The target is an archaeal dihydrofolate reductase.

Target sequence: MKELVIIVAAAENGVIGQGGKIPWHFKEDFQRFKQMTLGYPCIMGRKTYESLPSSSRPLPGRENIVLTRSPDFNEAGVVIKSSLEDAIRYCKGLAFIIGGQRVYEEGMKFADRIELTRVKGEYEGDTFFPKIDESVWELVSTDDREKFSFMTYVRRKHDAP

Starting minibinder sequence: MTIPEILAKLLTLANNEEKKEFVKFFEEKFLTLMYAEDSMSPEQKQAFDDLYKIYEKWKEELQ

Predicted structure:
């Protein structure tokens, strides 16, 4: 069965980035990101792709799917899709949405699960993860650490009345 | 004395301006280093771990 997962690190005030950069530097968060995504498709916006270090672009060991409608984006070794729906249709199994803000906002409509690193504290930033509506999303796991928590949300099932 | 031990001793001599410069540089290289970790020798991995501990200490100290 196909599963679409949002993976994200966000501060308590929703910040995910500032000036195209991540404001925190946690090895455990990166290691979790790598462990979960390795071997699976990763769907991302163009800005997120371009924020990757040049030596690790495309992300090694993962199919990189870049969402852009720009004809001037030309990158070897990636799959280019013009919409999230086309990227989802392209993926046959488990796939991850890895950012940025617009792709997360669109992905909230389709994703089955959110793997959230909630970074403790508030940060100044210019990009945000949308508020998680707990009437739609159920928190099913929390793994609390000193500076952040790993949290898993699953989309609540709706039976048509 | 290993290379990481020598580096750690030199960094304990750092003044606050030097600490700020290291923290900034480390943050700029963080993702590159994390992606390179699989290619590191055991000695390189240990050095990266030691530098990360120094980064954490100094980041906290400078707040």
């Amino acid at each position: 069965m196909k599963e679409l997962v949002i993976i994200v690190a966000a501060a308590e005030n929703g910040v995910i980035g500032q000036g195209g950069k991540i404001p925190w530097h946690f090895k455990e968060d990166f290691q979790r990101f790598k462990q979960m995504t390795l071997g699976y498709p990763c769907i991302m916006g163009r800005k997120t792709y371009e924020s990757l270090p040049s030596s690790s672009r495309p992300l090694p060991g993962r199919e990189n799917i870049v969402l852009t409608r720009s004809p001037d984006f030309n990158e070897a070794g990636v799959v280019i899709k013009s919409s999230l729906e086309d990227a989802i249709r392209y993926c046959k199994g488990l796939a991850f949405i890895i950012g940025g803000q617009r792709v997360y906002e669109e992905g909230m409509k389709f994703a089955d699960r959110i793997e959230l690193t909630r970074v403790k504290g508030e940060y100044e930033g210019d990009t945000f993860f949308p508020k998680i509506d707990e009437s739609v999303w159920e928190l099913v796991s929390t793994d609390d650490r000193e500076k952040f928590s790993f949290m898993t949300y699953v989309r609540r099932k709706h039976d048509a009345p | 004395m290993t290379i990481p031990e020598i580096l750690a001793k030199l960094l304990t001599l750092a003044n606050n301006e030097e600490k700020k410069e290291f923290v900034k540089f480390f943050e700029e290289k963080f993702l590159t280093l994390m992606y390179a970790e699989d290619s590191m020798s055991p000695e390189q991995k240990q050095a990266f771990d030691d530098l990360y501990k120094i980064y954490e200490k100094w980041k906290e100290e400078l707040q």

Every structure and binding effect described here is a computational prediction, not a measurement.

The first mutation, leucine in place of the binder's Phe30, is predicted to compromise affinity severely. Phenylalanine rests against the target's His25, Phe26 and Lys27, whereas leucine reaches only His25. The broad aromatic ring seems to span this patch in a way the smaller side chain cannot. The starting design stays.

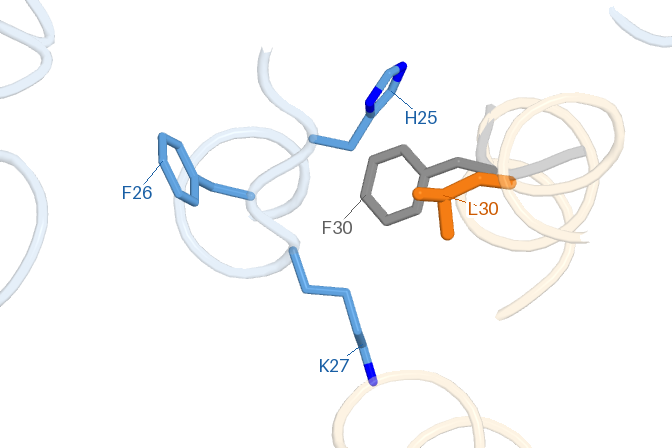
Leucine (orange, new) in place of binder Phe30 (gray, old), with target His25, Phe26 and Lys27 in blue. Throughout, dashed lines are the polar contacts of just the one model drawn; the text follows the consensus of the predictions, so the two can differ.

For serine in place of the binder's Met34, the predicted outcome is essentially no change in affinity. Serine still touches the target's Phe30 but loses methionine's contact with target Lys27. That contact appears dispensable in this setting, but with nothing gained, methionine is retained.

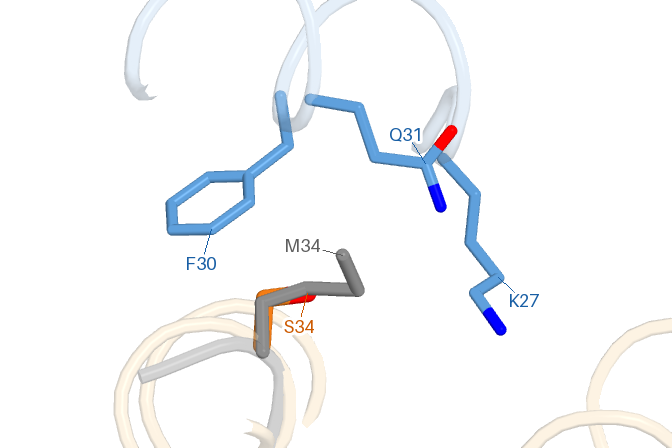
Serine in place of binder Met34, with target Lys27, Phe30 and Gln31.

If the binder had tyrosine in place of Glu27, glutamine in place of Leu31 and glutamate in place of Tyr52, binding would be expected to suffer greatly. The original residues meet the target's His25, Phe30 and Lys27. The variant cannot be placed reliably on the target, so its contacts are unknown, and it is dropped.

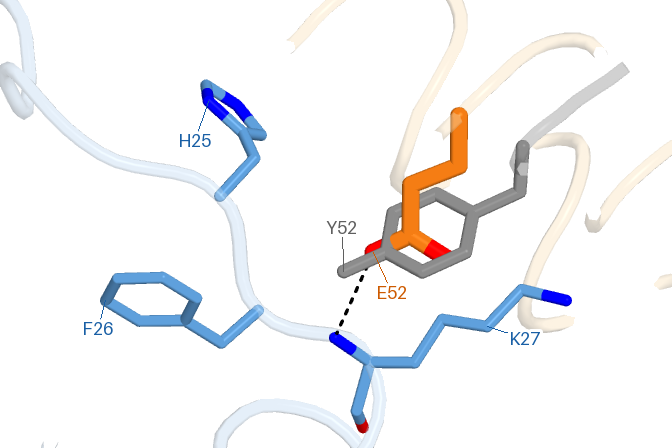
Glutamate in place of binder Tyr52, with target His25, Phe26 and Lys27.

Glutamine in place of the binder's Glu60 makes predicted binding about the same. Removing the charge ends a salt bridge with the target's Lys147, and glutamine finds no lasting partner. Salt bridges often add little when water can solvate both charges, which may apply here. Glu60 stays.

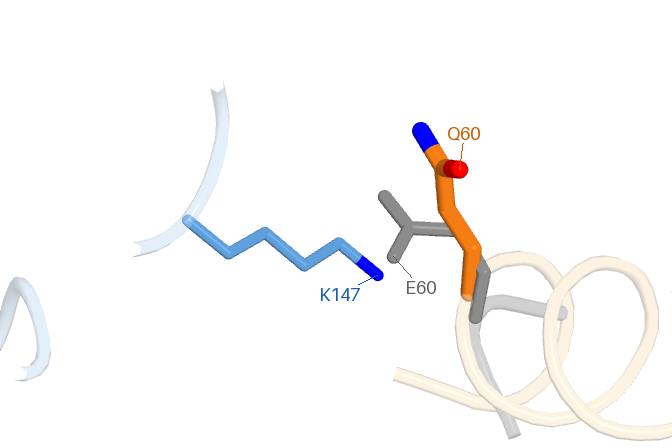
Glutamine in place of binder Glu60, with target Lys147.

A binder variant with histidine in place of Glu27, glutamine in place of Phe30 and isoleucine in place of Met34 sharply compromises computed affinity. The replaced side chains lie against the target's His25, Phe26, Lys27 and Phe30, and no dependable bound structure emerges for the variant. Losing the aromatic ring may contribute, as the earlier leucine suggests, but the mutations cannot be separated. None is kept.

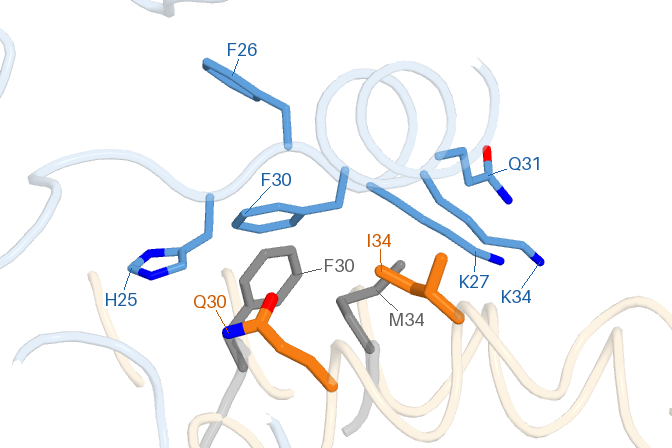
Isoleucine and glutamine in place of binder Met34 and Phe30, with target residues including His25, Phe26, Lys27 and Phe30.

With isoleucine in place of Phe30, tyrosine in place of Met34 and glutamate in place of Phe48 in the binder, the predicted outcome is a large loss of affinity. The original residues all touch the target's Lys27, while the new arrangement is uncertain. Lysine has a long hydrocarbon stem, so offering it another negative charge need not compensate for disturbed packing. The variant is discarded.

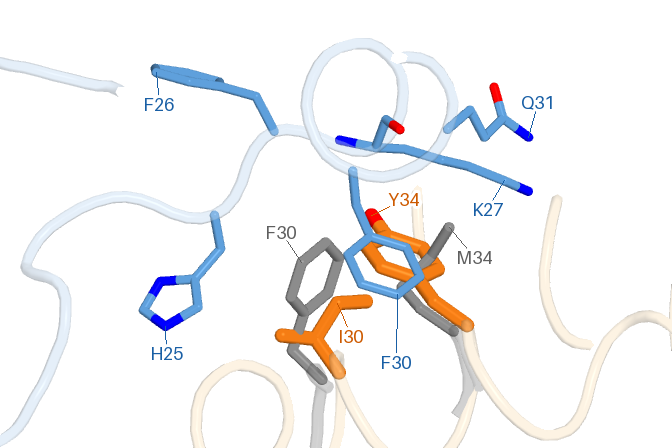
Tyrosine and isoleucine in place of binder Met34 and Phe30, with target His25, Phe26, Lys27, Phe30 and Gln31.

If the binder carried alanine in place of Glu37, tyrosine in place of Phe48 and glutamine in place of Tyr52, modelled binding would be badly compromised. The old residues engage the target's Lys27 through a salt bridge, packing and a backbone hydrogen bond. Disrupting that cluster is a plausible cause, though there is no trustworthy model of the new complex. The starting design remains the best design so far.

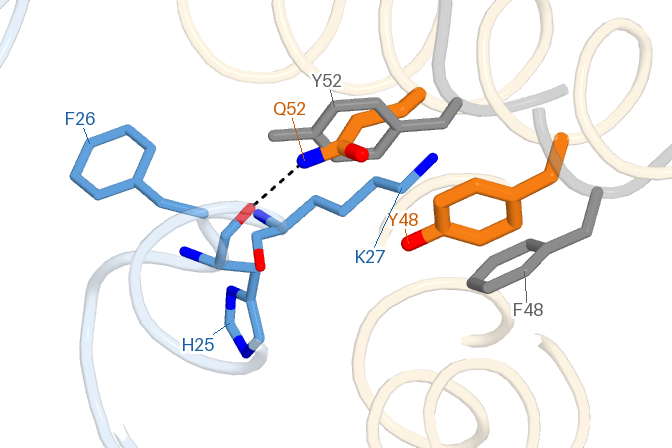
Glutamine and tyrosine in place of binder Tyr52 and Phe48, with target His25, Phe26 and Lys27.

Histidine in place of the binder's Tyr52 makes predicted binding weaker. Tyrosine hydrogen-bonds to the target backbone at His25 and Lys27. Histidine keeps the His25 bond and still leans on Lys27, but loses the Lys27 bond, perhaps because it is shorter. New hydrogen bonds from binder Glu37 to target Gln31 and from binder Tyr55 to target His25 do not rescue the variant.

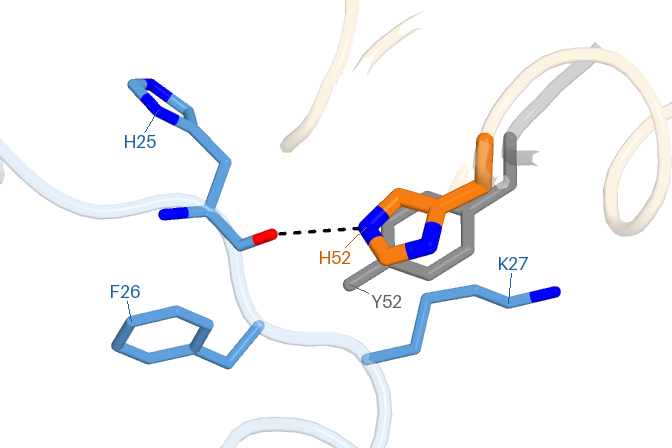
Histidine in place of binder Tyr52, with target His25, Phe26 and Lys27.

Putting aspartate in place of Thr32, histidine in place of Met34 and glutamine in place of Tyr52 greatly compromises the binder's predicted affinity. Thr32 only grazes the target's Pro53 and Ser55, while Met34 and Tyr52 both bear on target Lys27. How this variant would sit is unresolved, so no single mutation can be blamed, and all are set aside.

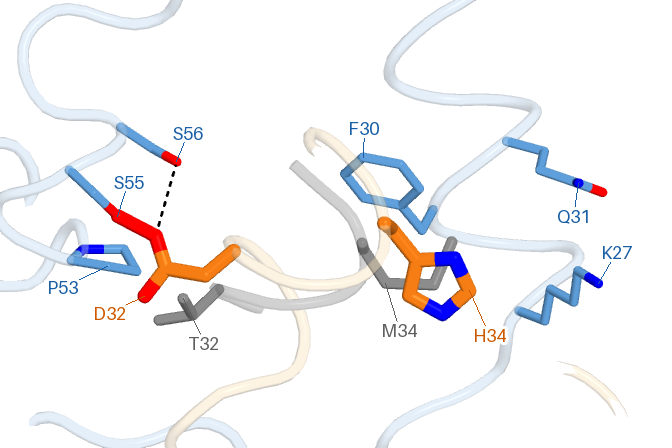
Histidine and aspartate in place of binder Met34 and Thr32, with target residues including Lys27, Phe30, Pro53 and Ser55.

For phenylalanine in place of the binder's Tyr52, the predicted outcome is a loss of affinity. This mutation removes only the hydroxyl. The ring still lies against the target's Lys27, but the backbone hydrogen bonds vanish, and a new bond from binder Tyr55 to target His25 does not make up the difference. Together with the histidine result, this suggests that a well-placed hydroxyl matters. Tyr52 stays.

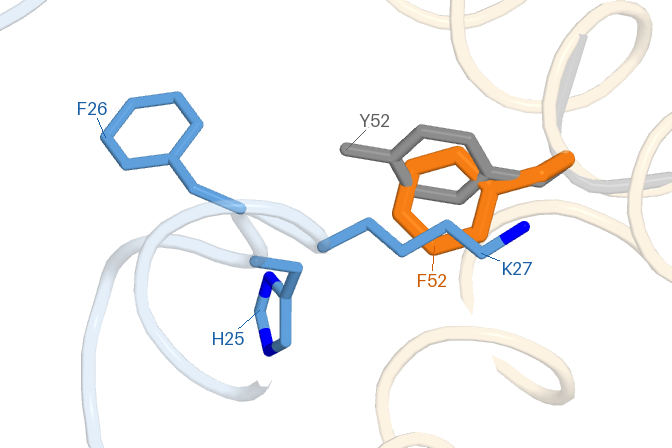
Phenylalanine in place of binder Tyr52, with target His25, Phe26 and Lys27.

If phenylalanine stood in place of the binder's Tyr35, binding would be expected to improve. The ring keeps its contacts with the target's Phe30, Pro53, Ser56 and Leu59 and adds Leu52. In this mostly nonpolar patch, the hydroxyl makes no hydrogen bond to the target, so removing it probably avoids the cost of burying a polar group. Phe35 becomes part of the best design so far.

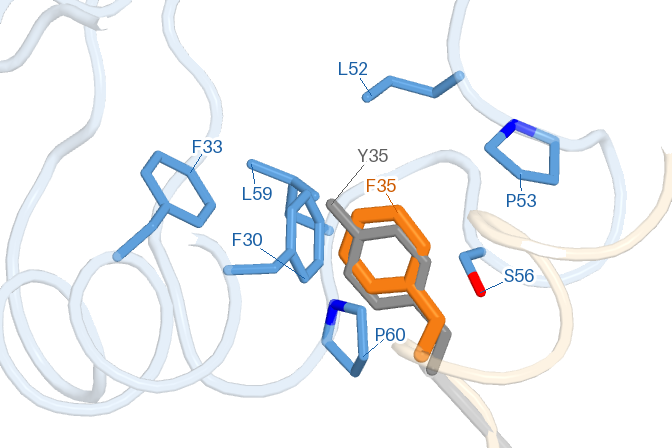
Phenylalanine in place of binder Tyr35, with target residues including Phe30, Leu52, Pro53, Ser56 and Leu59.

On this new background, glutamine in place of the binder's Glu27 makes computed binding weaker. Both side chains touch the target's His25, and binder Phe35 even gains contact with target Pro60. The contacts do not explain the loss, although the missing negative charge is a candidate. Glu27 is retained.

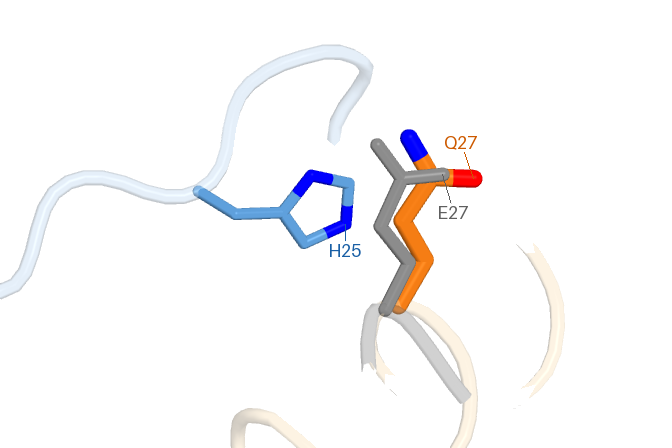
Glutamine in place of binder Glu27, with target His25.

The next mutation, alanine in place of the binder's Met34, compromises predicted affinity. In the best design so far, methionine touches the target's Lys27, Phe30 and Gln31, and its backbone hydrogen-bonds to target Lys34. Alanine keeps only the Phe30 contact, and binder Glu60 loses its bridge to target Lys147. Serine was tolerated earlier, so size alone is an incomplete explanation; polarity or the changed background may matter. Met34 stays.

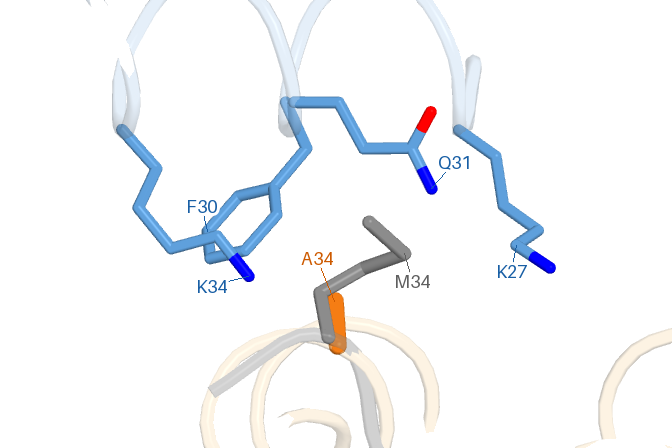
Alanine in place of binder Met34, with target Lys27, Phe30, Gln31 and Lys34.

For alanine in place of the binder's Glu27, the predicted outcome is a large loss of affinity. Contact with the target's His25 again persists, leaving the cause unclear. Glutamine and alanine both lack the charge, and the shorter alanine fares worse, so charge and length may each contribute. The mutation is rejected.

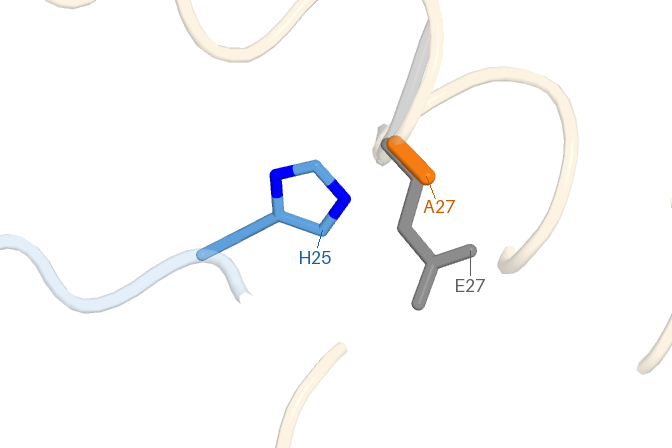
Alanine in place of binder Glu27, with target His25.

If isoleucine were put in place of the binder's Leu31, modelled binding would be improved. Either residue touches the target's Phe30 and Pro53, but the surroundings shift. Binder Phe30 now reaches target Phe30, binder Thr32 hydrogen-bonds to target Ser55, and binder Phe35 trades target Pro53 for Lys34. The bridge from binder Glu60 to target Lys147 disappears. Isoleucine branches closer to the backbone, which may seat the helix more snugly. Ile31 is carried forward with Phe35.

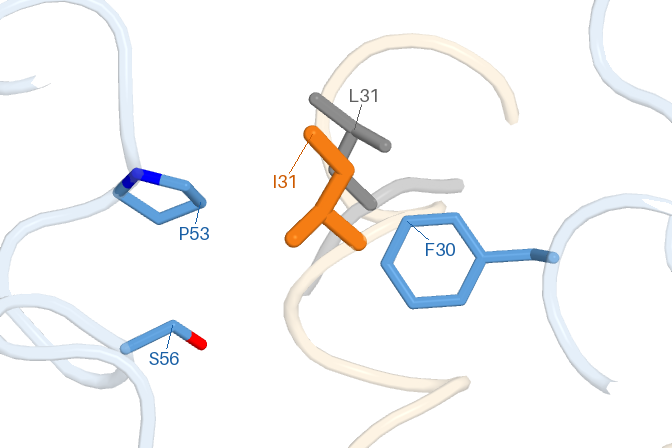
Isoleucine in place of binder Leu31, with target Phe30, Pro53 and Ser56.

Histidine in place of Glu27, methionine in place of Phe30 and glutamine in place of Tyr52 together make the binder's predicted binding far weaker. The original residues grip the target from His25 to Lys27, and the variant has no well-defined placement. Each position is sensitive when mutated alone, though these particular substitutions are not isolated. None is adopted.

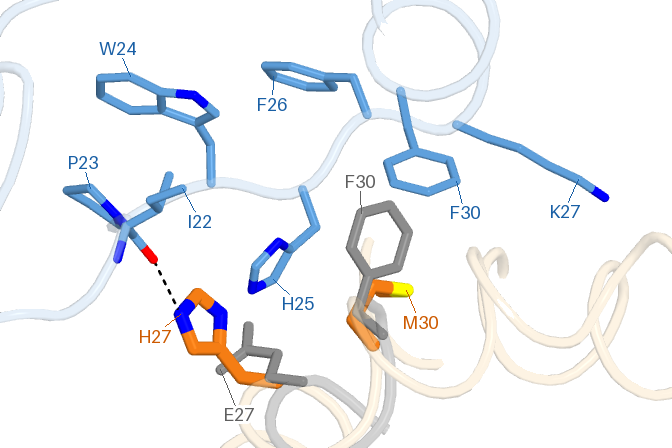
Histidine and methionine in place of binder Glu27 and Phe30, with target Ile22 through Lys27 and Phe30.

A binder variant with aspartate in place of Met34, asparagine in place of Phe35 and tyrosine in place of Asp38 severely compromises computed affinity. Met34 and Phe35 cover the target's Phe30 and its neighbours, and Asp38 pairs with target Lys34. The new contacts cannot be modelled with confidence, but giving up nonpolar packing along with a charge pair is plausibly costly. The variant is dropped.

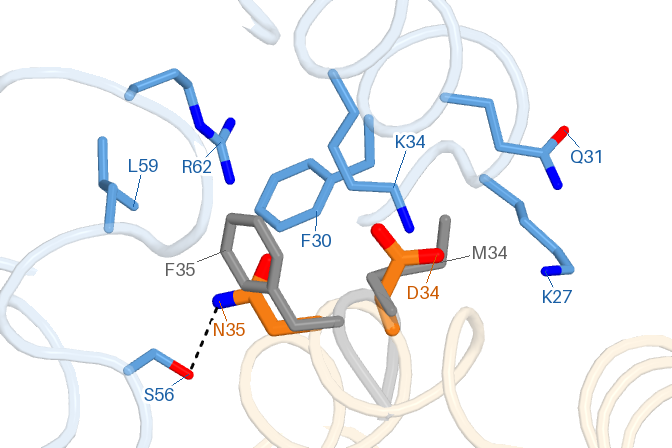
Asparagine and aspartate in place of binder Phe35 and Met34, with target residues including Lys27, Phe30, Lys34 and Leu59.

For arginine in place of the binder's Lys20, the predicted outcome is little or no change in affinity. Neither residue engages the target consistently, and the positive charge is preserved, so a neutral result is unsurprising. Lys20 stays.

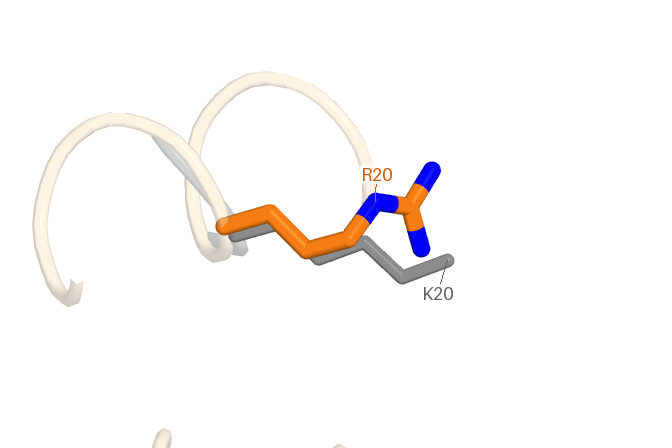
Arginine in place of binder Lys20, with no target residue near enough to draw.

If the binder had isoleucine in place of Leu10, lysine in place of Leu11 and glutamate in place of Asp50, binding would be expected to improve. These positions, in the first and third helices, make no persistent target contact before or after. Elsewhere, binder Glu37 gains a salt bridge with target Lys34. The effect is presumably indirect and cannot be credited to any one mutation. All three are kept.

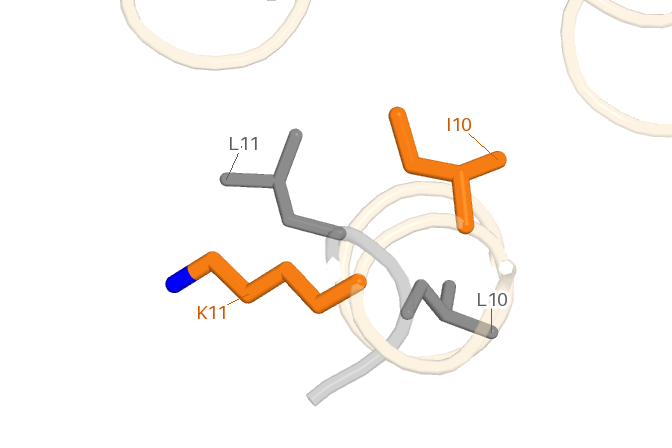
Isoleucine and lysine in place of binder Leu10 and Leu11, with the old binder laid onto the new pose and no target residue near enough to draw.

The best design overall combines Ile10, Lys11, Ile31, Phe35 and Glu50. It is predicted to bind far better than the starting design, and its interface is modelled with confidence.

Final sequence: MTIPEILAKIKTLANNEEKKEFVKFFEEKFITLMFAEDSMSPEQKQAFDELYKIYEKWKEELQ

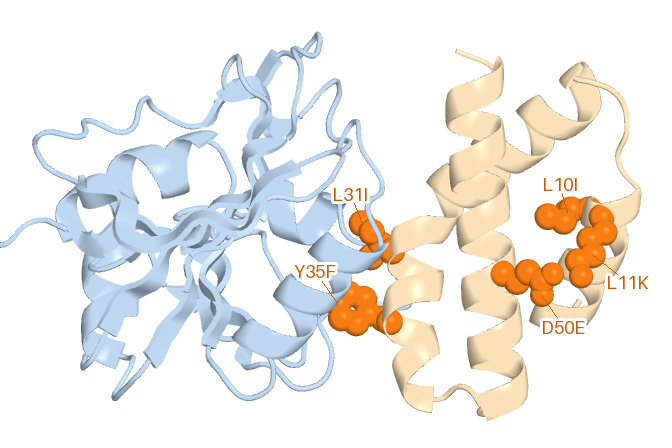
The final complex, with the target pale blue, the binder pale orange and side chains that differ from the start as orange spheres.

Against this target, the predictions favor a binder whose second and third helices serve two neighbouring surfaces. Along the target's His25 to Lys27, they favor glutamate at binder position 27, a phenylalanine ring at 30 and tyrosine at 52, whose hydroxyl reaches the target backbone. Binder Phe48 and Tyr55 add packing there. Around the target's Phe30, Pro53 and Leu59, they favor nonpolar side chains: isoleucine over leucine at binder position 31 and phenylalanine over tyrosine at 35, with Met34 linking the two surfaces. The binder's acidic Glu37, Asp38 and Asp49 complement the target's Lys27 and Lys34, although none is tested alone, while the bridge to target Lys147 appears expendable. The predictions argue against neutralizing binder Glu27, shrinking binder Phe30, removing the Tyr52 hydroxyl, cutting Met34 back to alanine, or replacing several interface residues at once.